Student: The target is a DUF736 domain-containing protein from Pseudomonadota: MANALGYVSETKTGFEGALAMMNLTAAIRIEKNAEKAADGQPDYRIFAGETSTEIGGGWLRKAKASGREYVSITLADPQIGPRKIYANLAPVKGKKGRHVILWNPRD

The starting nanobody, numbered sequentially along its chain, is: EVQLVESGGGVVQPGGSLRLSCAASGFTVSKGDLYWYRQAAGIERELIARIFAIGGILYVDSVKGRFTISRDNSENTMYLQMNSLRAEDTGLYYCAKLNVDMGDITADDIWGQGTLVTVSS

All structures and binding changes here are computed predictions, not observations.

Is binding lost with L58D+I105W+T106W? In CDR2, Leu58 rests on target Ala20. In CDR3, Ile105 lies against target Tyr70, Asn88 and Ala90, with a backbone hydrogen bond to Arg68, and Thr106 meets target Pro91.

Tutor: Yes, predicted binding declines sharply, and no reliable complex emerges. The added charge or bulk may be responsible.

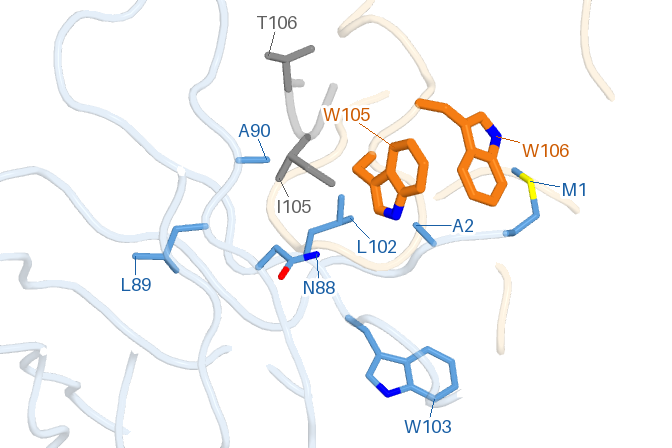
I105W+T106W overlaid on the earlier pose near target Asn88, Ala90 and Leu102, with old side chains gray, new ones orange and target residues blue. Only one of the repeated predictions is pictured each time, with dashes for its possible hydrogen bonds; a bond that most other predictions lack is treated as absent in the text.

Student: Is A107V worth making? CDR3's Ala107 touches target Val92 and pairs backbone to backbone with Pro91 and Lys93.

Tutor: Probably not; binding is predicted to fall steeply, with no dependable placement. Valine's branch may be awkward in this setting.

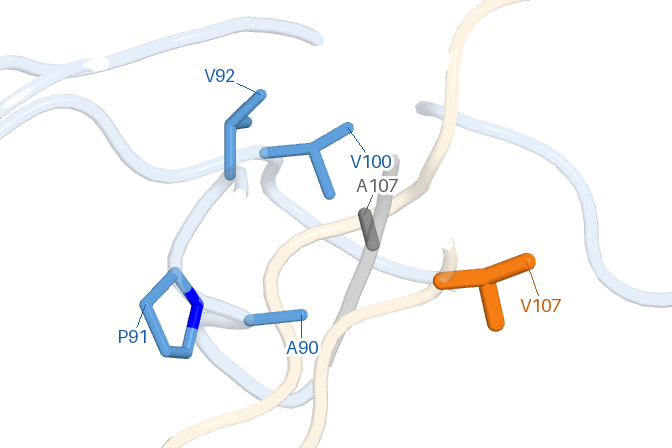
A107V overlaid near target Pro91, Val92 and Val100.

Student: Which way does binding move with R50I+G103L+A107I? Besides replacing Ala107, it changes CDR2's Arg50, which grazes target Ala4, and CDR3's Gly103, which grazes target Ala63 and Lys64.

Tutor: Far downward, in the prediction. The binder has no clear position. Two larger side chains might crowd CDR3, but losing arginine could also matter.

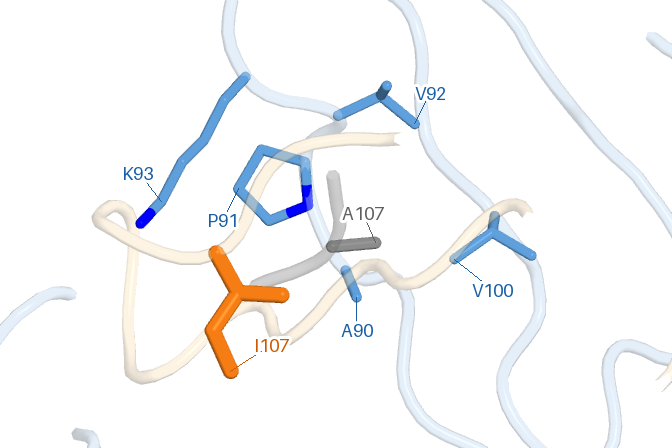
A107I overlaid near target Pro91, Val92 and Lys93.

Student: Does F52L improve, impair or maintain binding? CDR2's Phe52 only brushes target Ala20.

Tutor: It likely impairs it severely, with no convincing complex predicted. So faint a contact doesn't explain the loss.

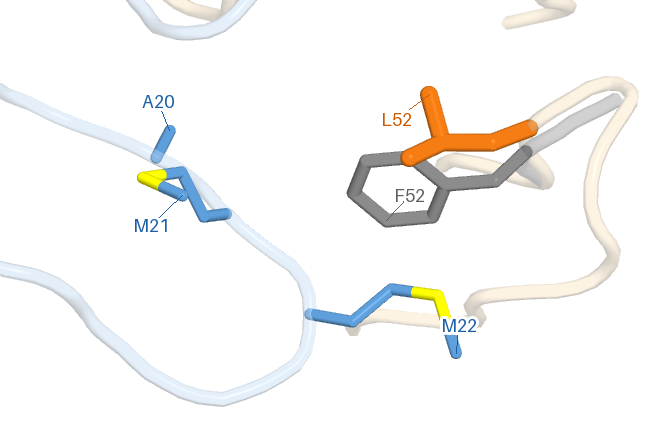
F52L overlaid near target Ala20, Met21 and Met22.

Student: Would Y35F+F52T+I105D mature affinity? Alongside Phe52 and Ile105, it replaces CDR1's Tyr35, which hydrogen-bonds to target Tyr7.

Tutor: No, predicted affinity erodes badly, and the placement is uncertain. Phenylalanine lacks tyrosine's hydroxyl, and aspartate puts charge where isoleucine packed; either could contribute, as could F52T.

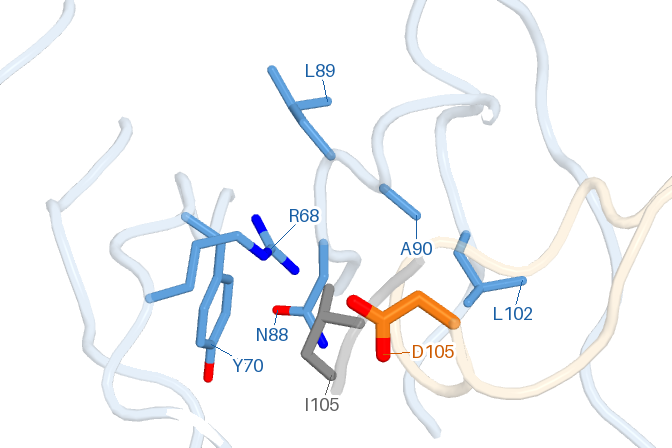
I105D overlaid near target Tyr70, Asn88 and Ala90.

Student: Any benefit from L98Y+D104H+T106V? In CDR3, Leu98 contacts target Val100, Asp104 hydrogen-bonds to target Ser66 and Arg68, and Thr106 meets target Pro91.

Tutor: None. It's a major predicted liability, leaving no trustworthy contacts. Crowding at 98 or disrupted polar bonds at 104 are possible causes.

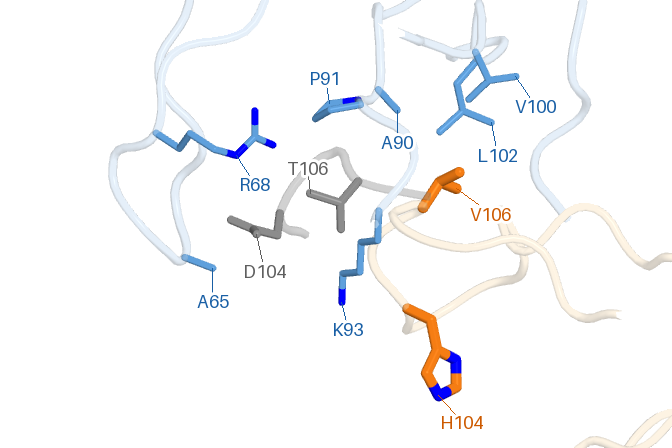
D104H+T106V overlaid near target Arg68, Pro91 and Lys93.

Student: Is binding lost with I54T+G56D+A107V? CDR2's Ile54 and Gly56 both skim target Met22, while Ala107 lies on target Val92.

Tutor: Yes, modelled binding drops heavily, without a settled pose. These CDR2 substitutions don't rescue A107V.

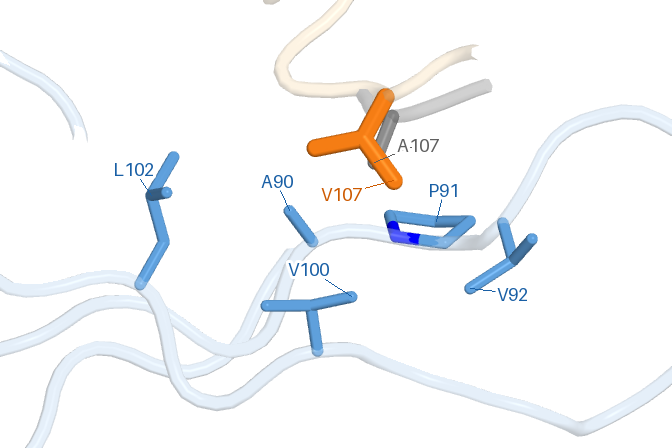
A107V near target Val92, Val100 and Leu102.

Student: I'm thinking about F52L+G103S+D108S. Worth it? Phe52 and Gly103 touch the target lightly, and CDR3's Asp108 leans on target Lys93.

Tutor: Not for binding; little change is expected, so the starting sequence remains the working design. Leu52 sits against target Ala4, Ser103 grazes target Ala63 through Ala65, and Ser108 keeps the Lys93 contact. Since F52L alone fares so poorly, one or both serines seem to compensate.

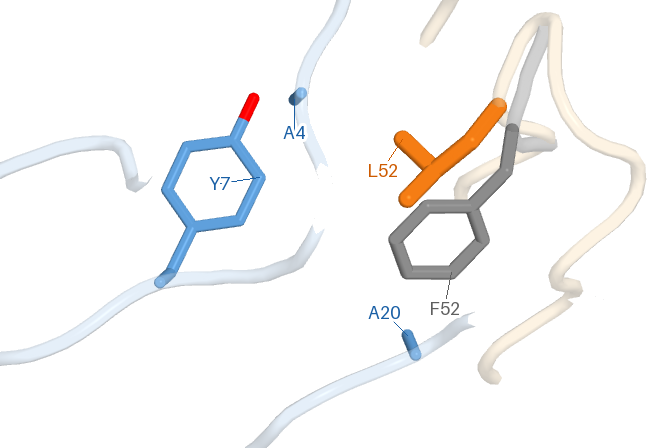
F52L near target Ala4, Tyr7 and Ala20, with the old binder overlaid on the new pose.

Student: For G56S, replacing the glycine beside target Met22, which direction does binding take?

Tutor: Steeply downward, with no credible complex predicted. The loop may need a backbone shape that glycine adopts most easily.

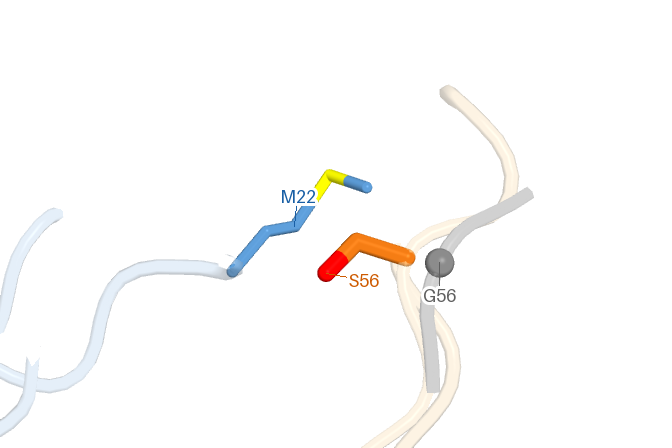
G56S overlaid near target Met22.

Student: Estimate the effect of F52T alone, replacing the ring near target Ala20.

Tutor: It is expected to impair binding greatly, and the pose is unresolved. Together with F52L, this suggests the ring matters more than its light contact implies.

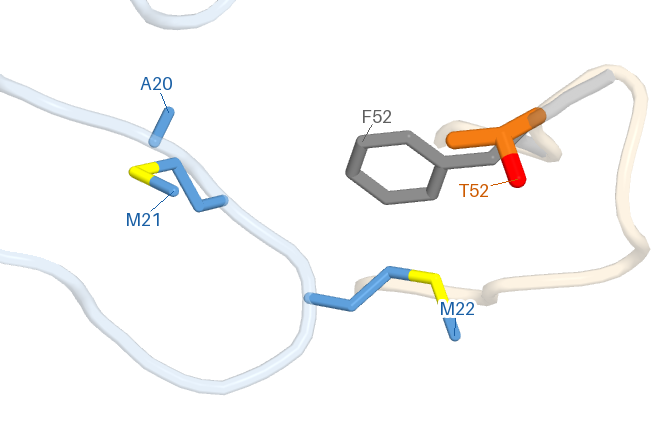
F52T overlaid near target Ala20, Met21 and Met22.

Student: Would D104W count as affinity-maturing? Asp104 bonds to target Ser66 and, through a backbone hydrogen bond, Arg68.

Tutor: No, computed affinity erodes sharply, with no reliable docking. A bulky indole probably can't replace a small hydrogen-bond acceptor beside this polar stretch.

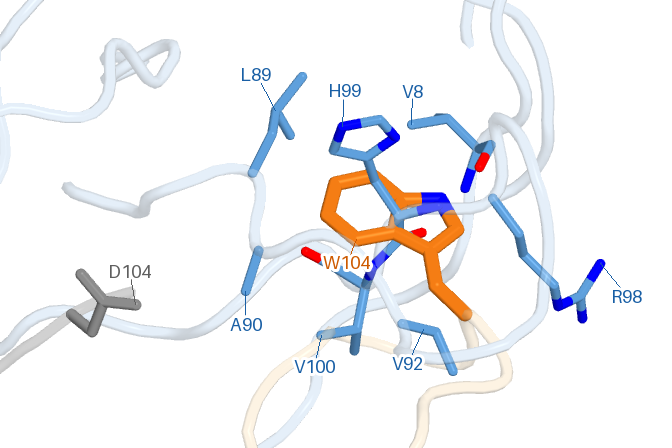
D104W overlaid on the earlier pose, with target Val92, Arg98 and Val100.

Student: Any benefit from L58F+V100Y+I105S? Leu58 meets target Ala20, the binder's CDR3 Val100 meets target Ala2 and Leu102, and Ile105 covers target Tyr70, Asn88 and Ala90.

Tutor: None; a large loss is predicted, and the interface is undefined. The new rings might crowd their neighbors, while serine would cover less surface than isoleucine.

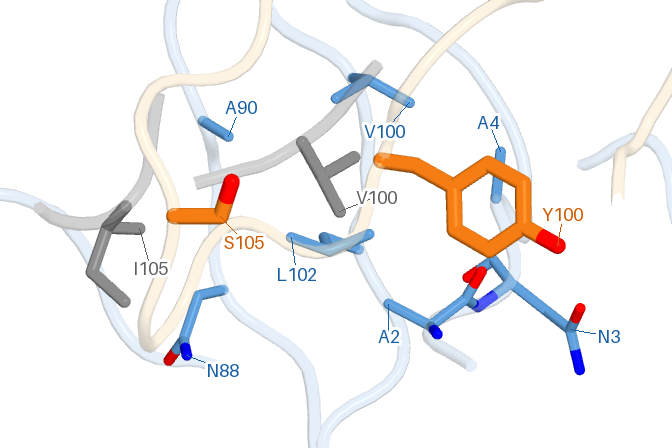
V100Y+I105S overlaid near target Ala2, Asn88 and Leu102.

Student: Is binding lost with L58S+G103S+A107V? The old residues touch target Ala20, the Ala63–Lys64 pair and the Pro91–Lys93 stretch, respectively.

Tutor: No, a large gain is predicted, and this becomes the working design. Val107 keeps the backbone pairing and Val92 contact while reaching target Val100 and Leu102. Ser58 brushes target Tyr7, and Ser103 skims target Ala63 through Ala65.

Elsewhere, binder Lys31 gains a backbone hydrogen bond to target Asn3, and binder Asp101 and Asp104 form salt bridges with target Lys93 and Arg68, respectively. Binder Asp109 loses its bridge to target Lys95.

Valine plausibly fills a hydrophobic patch, yet it hurts alone, so the credit belongs to the combination. G103S appears in both variants that tolerate an otherwise damaging substitution, which is suggestive but doesn't isolate it.

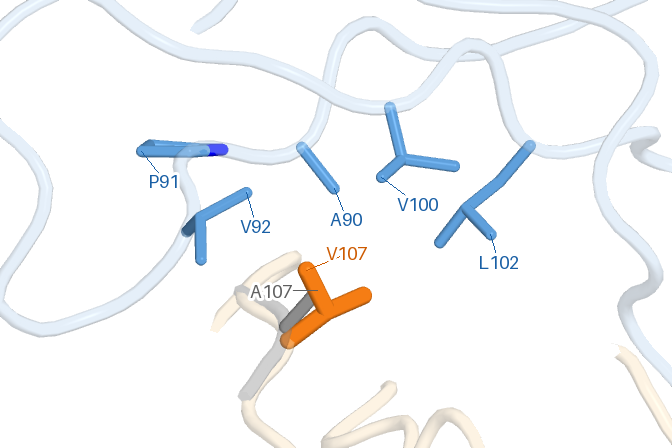
A107V with target Val92, Val100 and Leu102.

Student: Is G56S worth adding now? Gly56 lightly touches target Ala20, Met21 and Met22.

Tutor: Probably not; predicted binding again plunges, with no firm placement. The same result in two backgrounds supports a need for glycine's flexibility or small size.

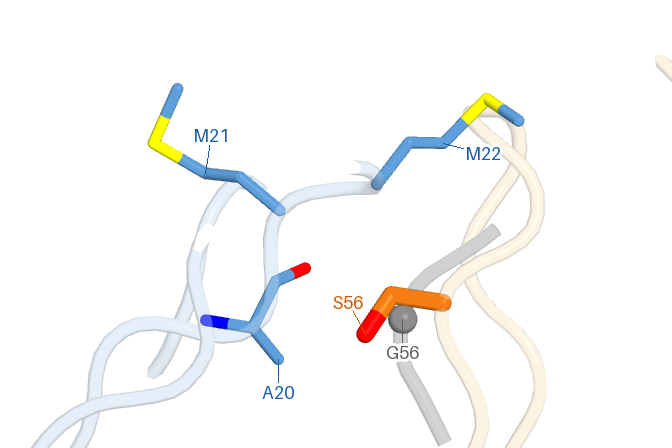
G56S beside target Ala20, Met21 and Met22.

Student: Which way does F52L move binding here? Phe52 now nestles against target Ala4, Leu5, Gly6 and Ala20.

Tutor: Strongly downward, by prediction. The binder shifts: Leu52 meets target Met1, while binder Leu47, Arg50 and Ser58 settle on target Met22. CDR1's Lys31 and Asp33 lose their bonds to target Asn3 and Ala4. The flat ring probably helps hold the binder's orientation.

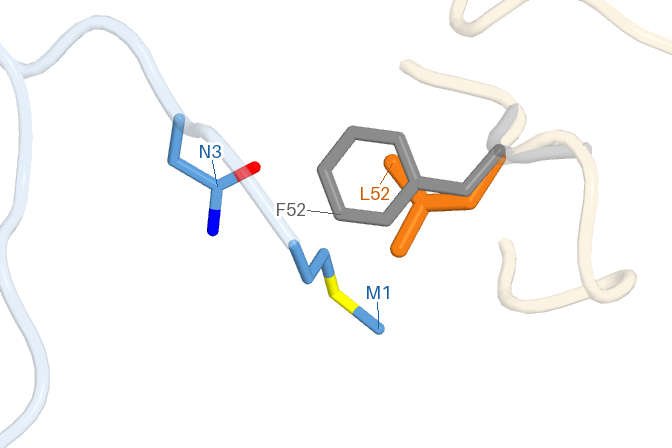
F52L near target Met1 and Asn3, with the old binder overlaid on the new pose.

Student: Does D33H+I105A+T106F improve, impair or maintain binding? Asp33 contacts target Asn3 and Ala4, bonding to the latter's backbone. Ile105 still covers target Tyr70, Asn88 and Ala90, and Thr106 meets target Pro91 and Lys93.

Tutor: It likely impairs it greatly; no clear complex is predicted. A lost hydrogen bond, reduced packing and added bulk are all candidates.

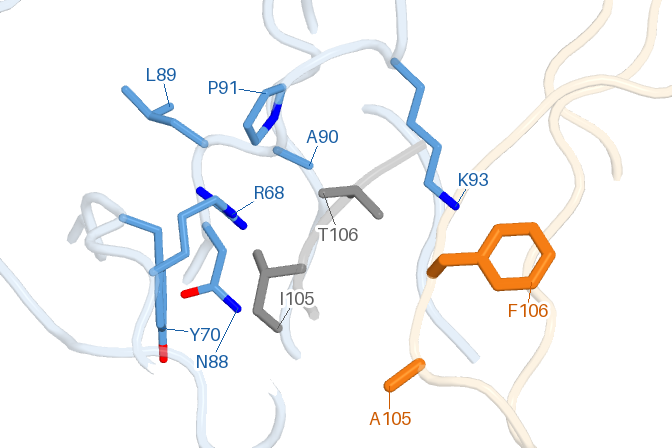
I105A+T106F overlaid near target Tyr70, Asn88 and Pro91.

Student: Would T106Y mature affinity, replacing that threonine against target Pro91 and Lys93?

Tutor: No, modelled affinity erodes severely, and the pose is unreliable. Threonine favors an extended backbone and may support the pairing at neighboring Val107, whereas a large ring may not fit.

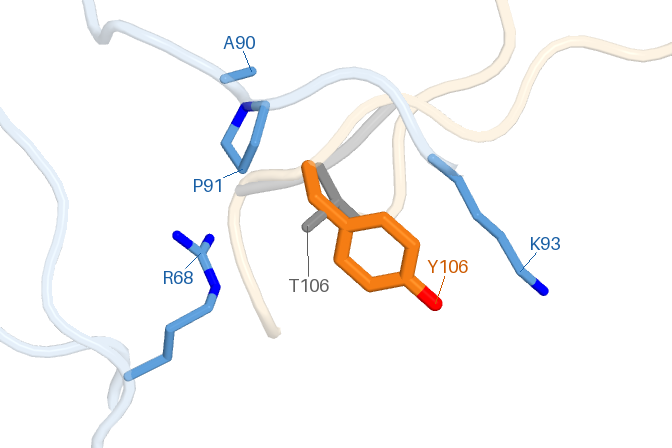
T106Y near target Arg68, Pro91 and Lys93.

Student: Any benefit from L98E? Leu98 rests against target Val100.

Tutor: None. It's a serious predicted liability, with no convincing placement. Burying a carboxylate against valine would probably cost hydration without supplying a bonding partner.

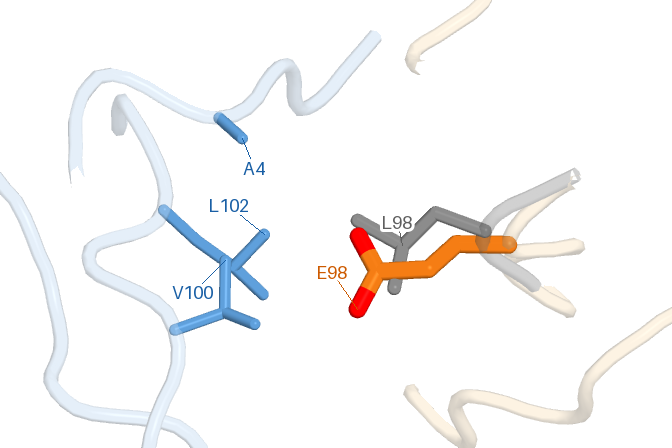
L98E overlaid near target Ala4, Val100 and Leu102.

Student: Is binding lost with I54V? Ile54 now lies against target Leu5 and Met21.

Tutor: No, a gain is predicted, and the substitution joins the working design. Val54 touches the same two residues, so the contacts don't explain it. A slightly smaller hydrophobic side chain may simply fit more comfortably.

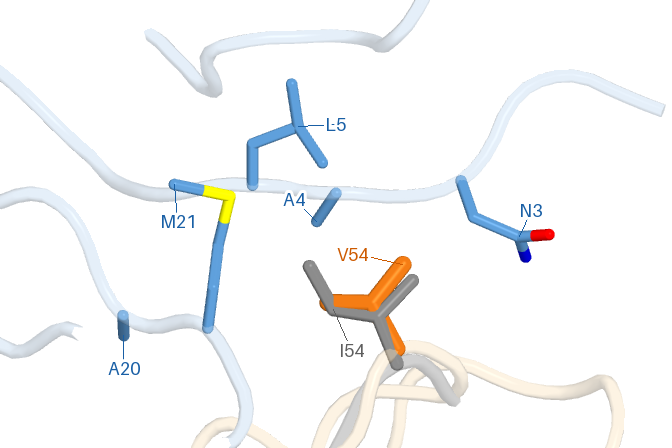
I54V beside target Leu5 and Met21.

Student: Which design comes out best overall?

Tutor: The one carrying I54V+L58S+G103S+A107V, predicted to bind far better than the start, with a confidently modelled interface: EVQLVESGGGVVQPGGSLRLSCAASGFTVSKGDLYWYRQAAGIERELIARIFAVGGISYVDSVKGRFTISRDNSENTMYLQMNSLRAEDTGLYYCAKLNVDMSDITVDDIWGQGTLVTVSS

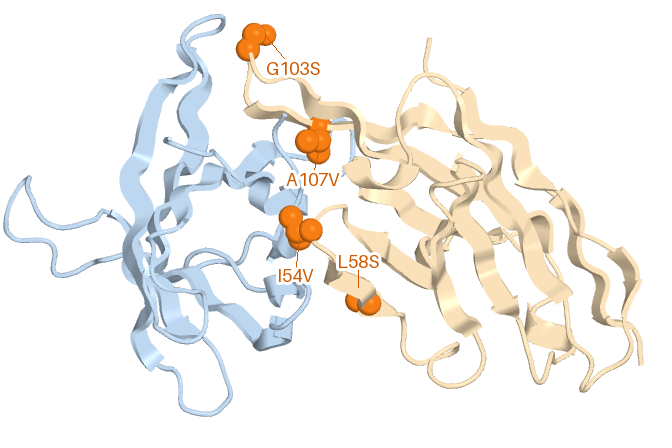
The final complex, with the target pale blue, the binder pale orange and the substituted side chains as orange spheres.

Student: What does this target want from a binder?

Tutor: The predictions favor a CDR3 that pairs its backbone with target Pro91 and Lys93, while binder Leu98, Val100 and Val107 cover the hydrophobic patch of target Val92, Val100 and Leu102. Valine at 107 is favored only in the company of Ser58 and Ser103. Nearby, they favor acidic Asp104 facing target Ser66 and Arg68, nonpolar Ile105 against target Tyr70, Asn88 and Ala90, and compact Thr106.

Toward the target's N-terminus, they favor hydrogen bonds from binder Lys31 and Asp33, an aromatic ring at 52, a small hydrophobic residue at 54 and glycine at 56. They argue against negative charge at 98, large rings at 104 or 106, and replacing Phe52 alone with a smaller residue. Since a substitution's effect can depend on its companions, judge each in the design that will carry it.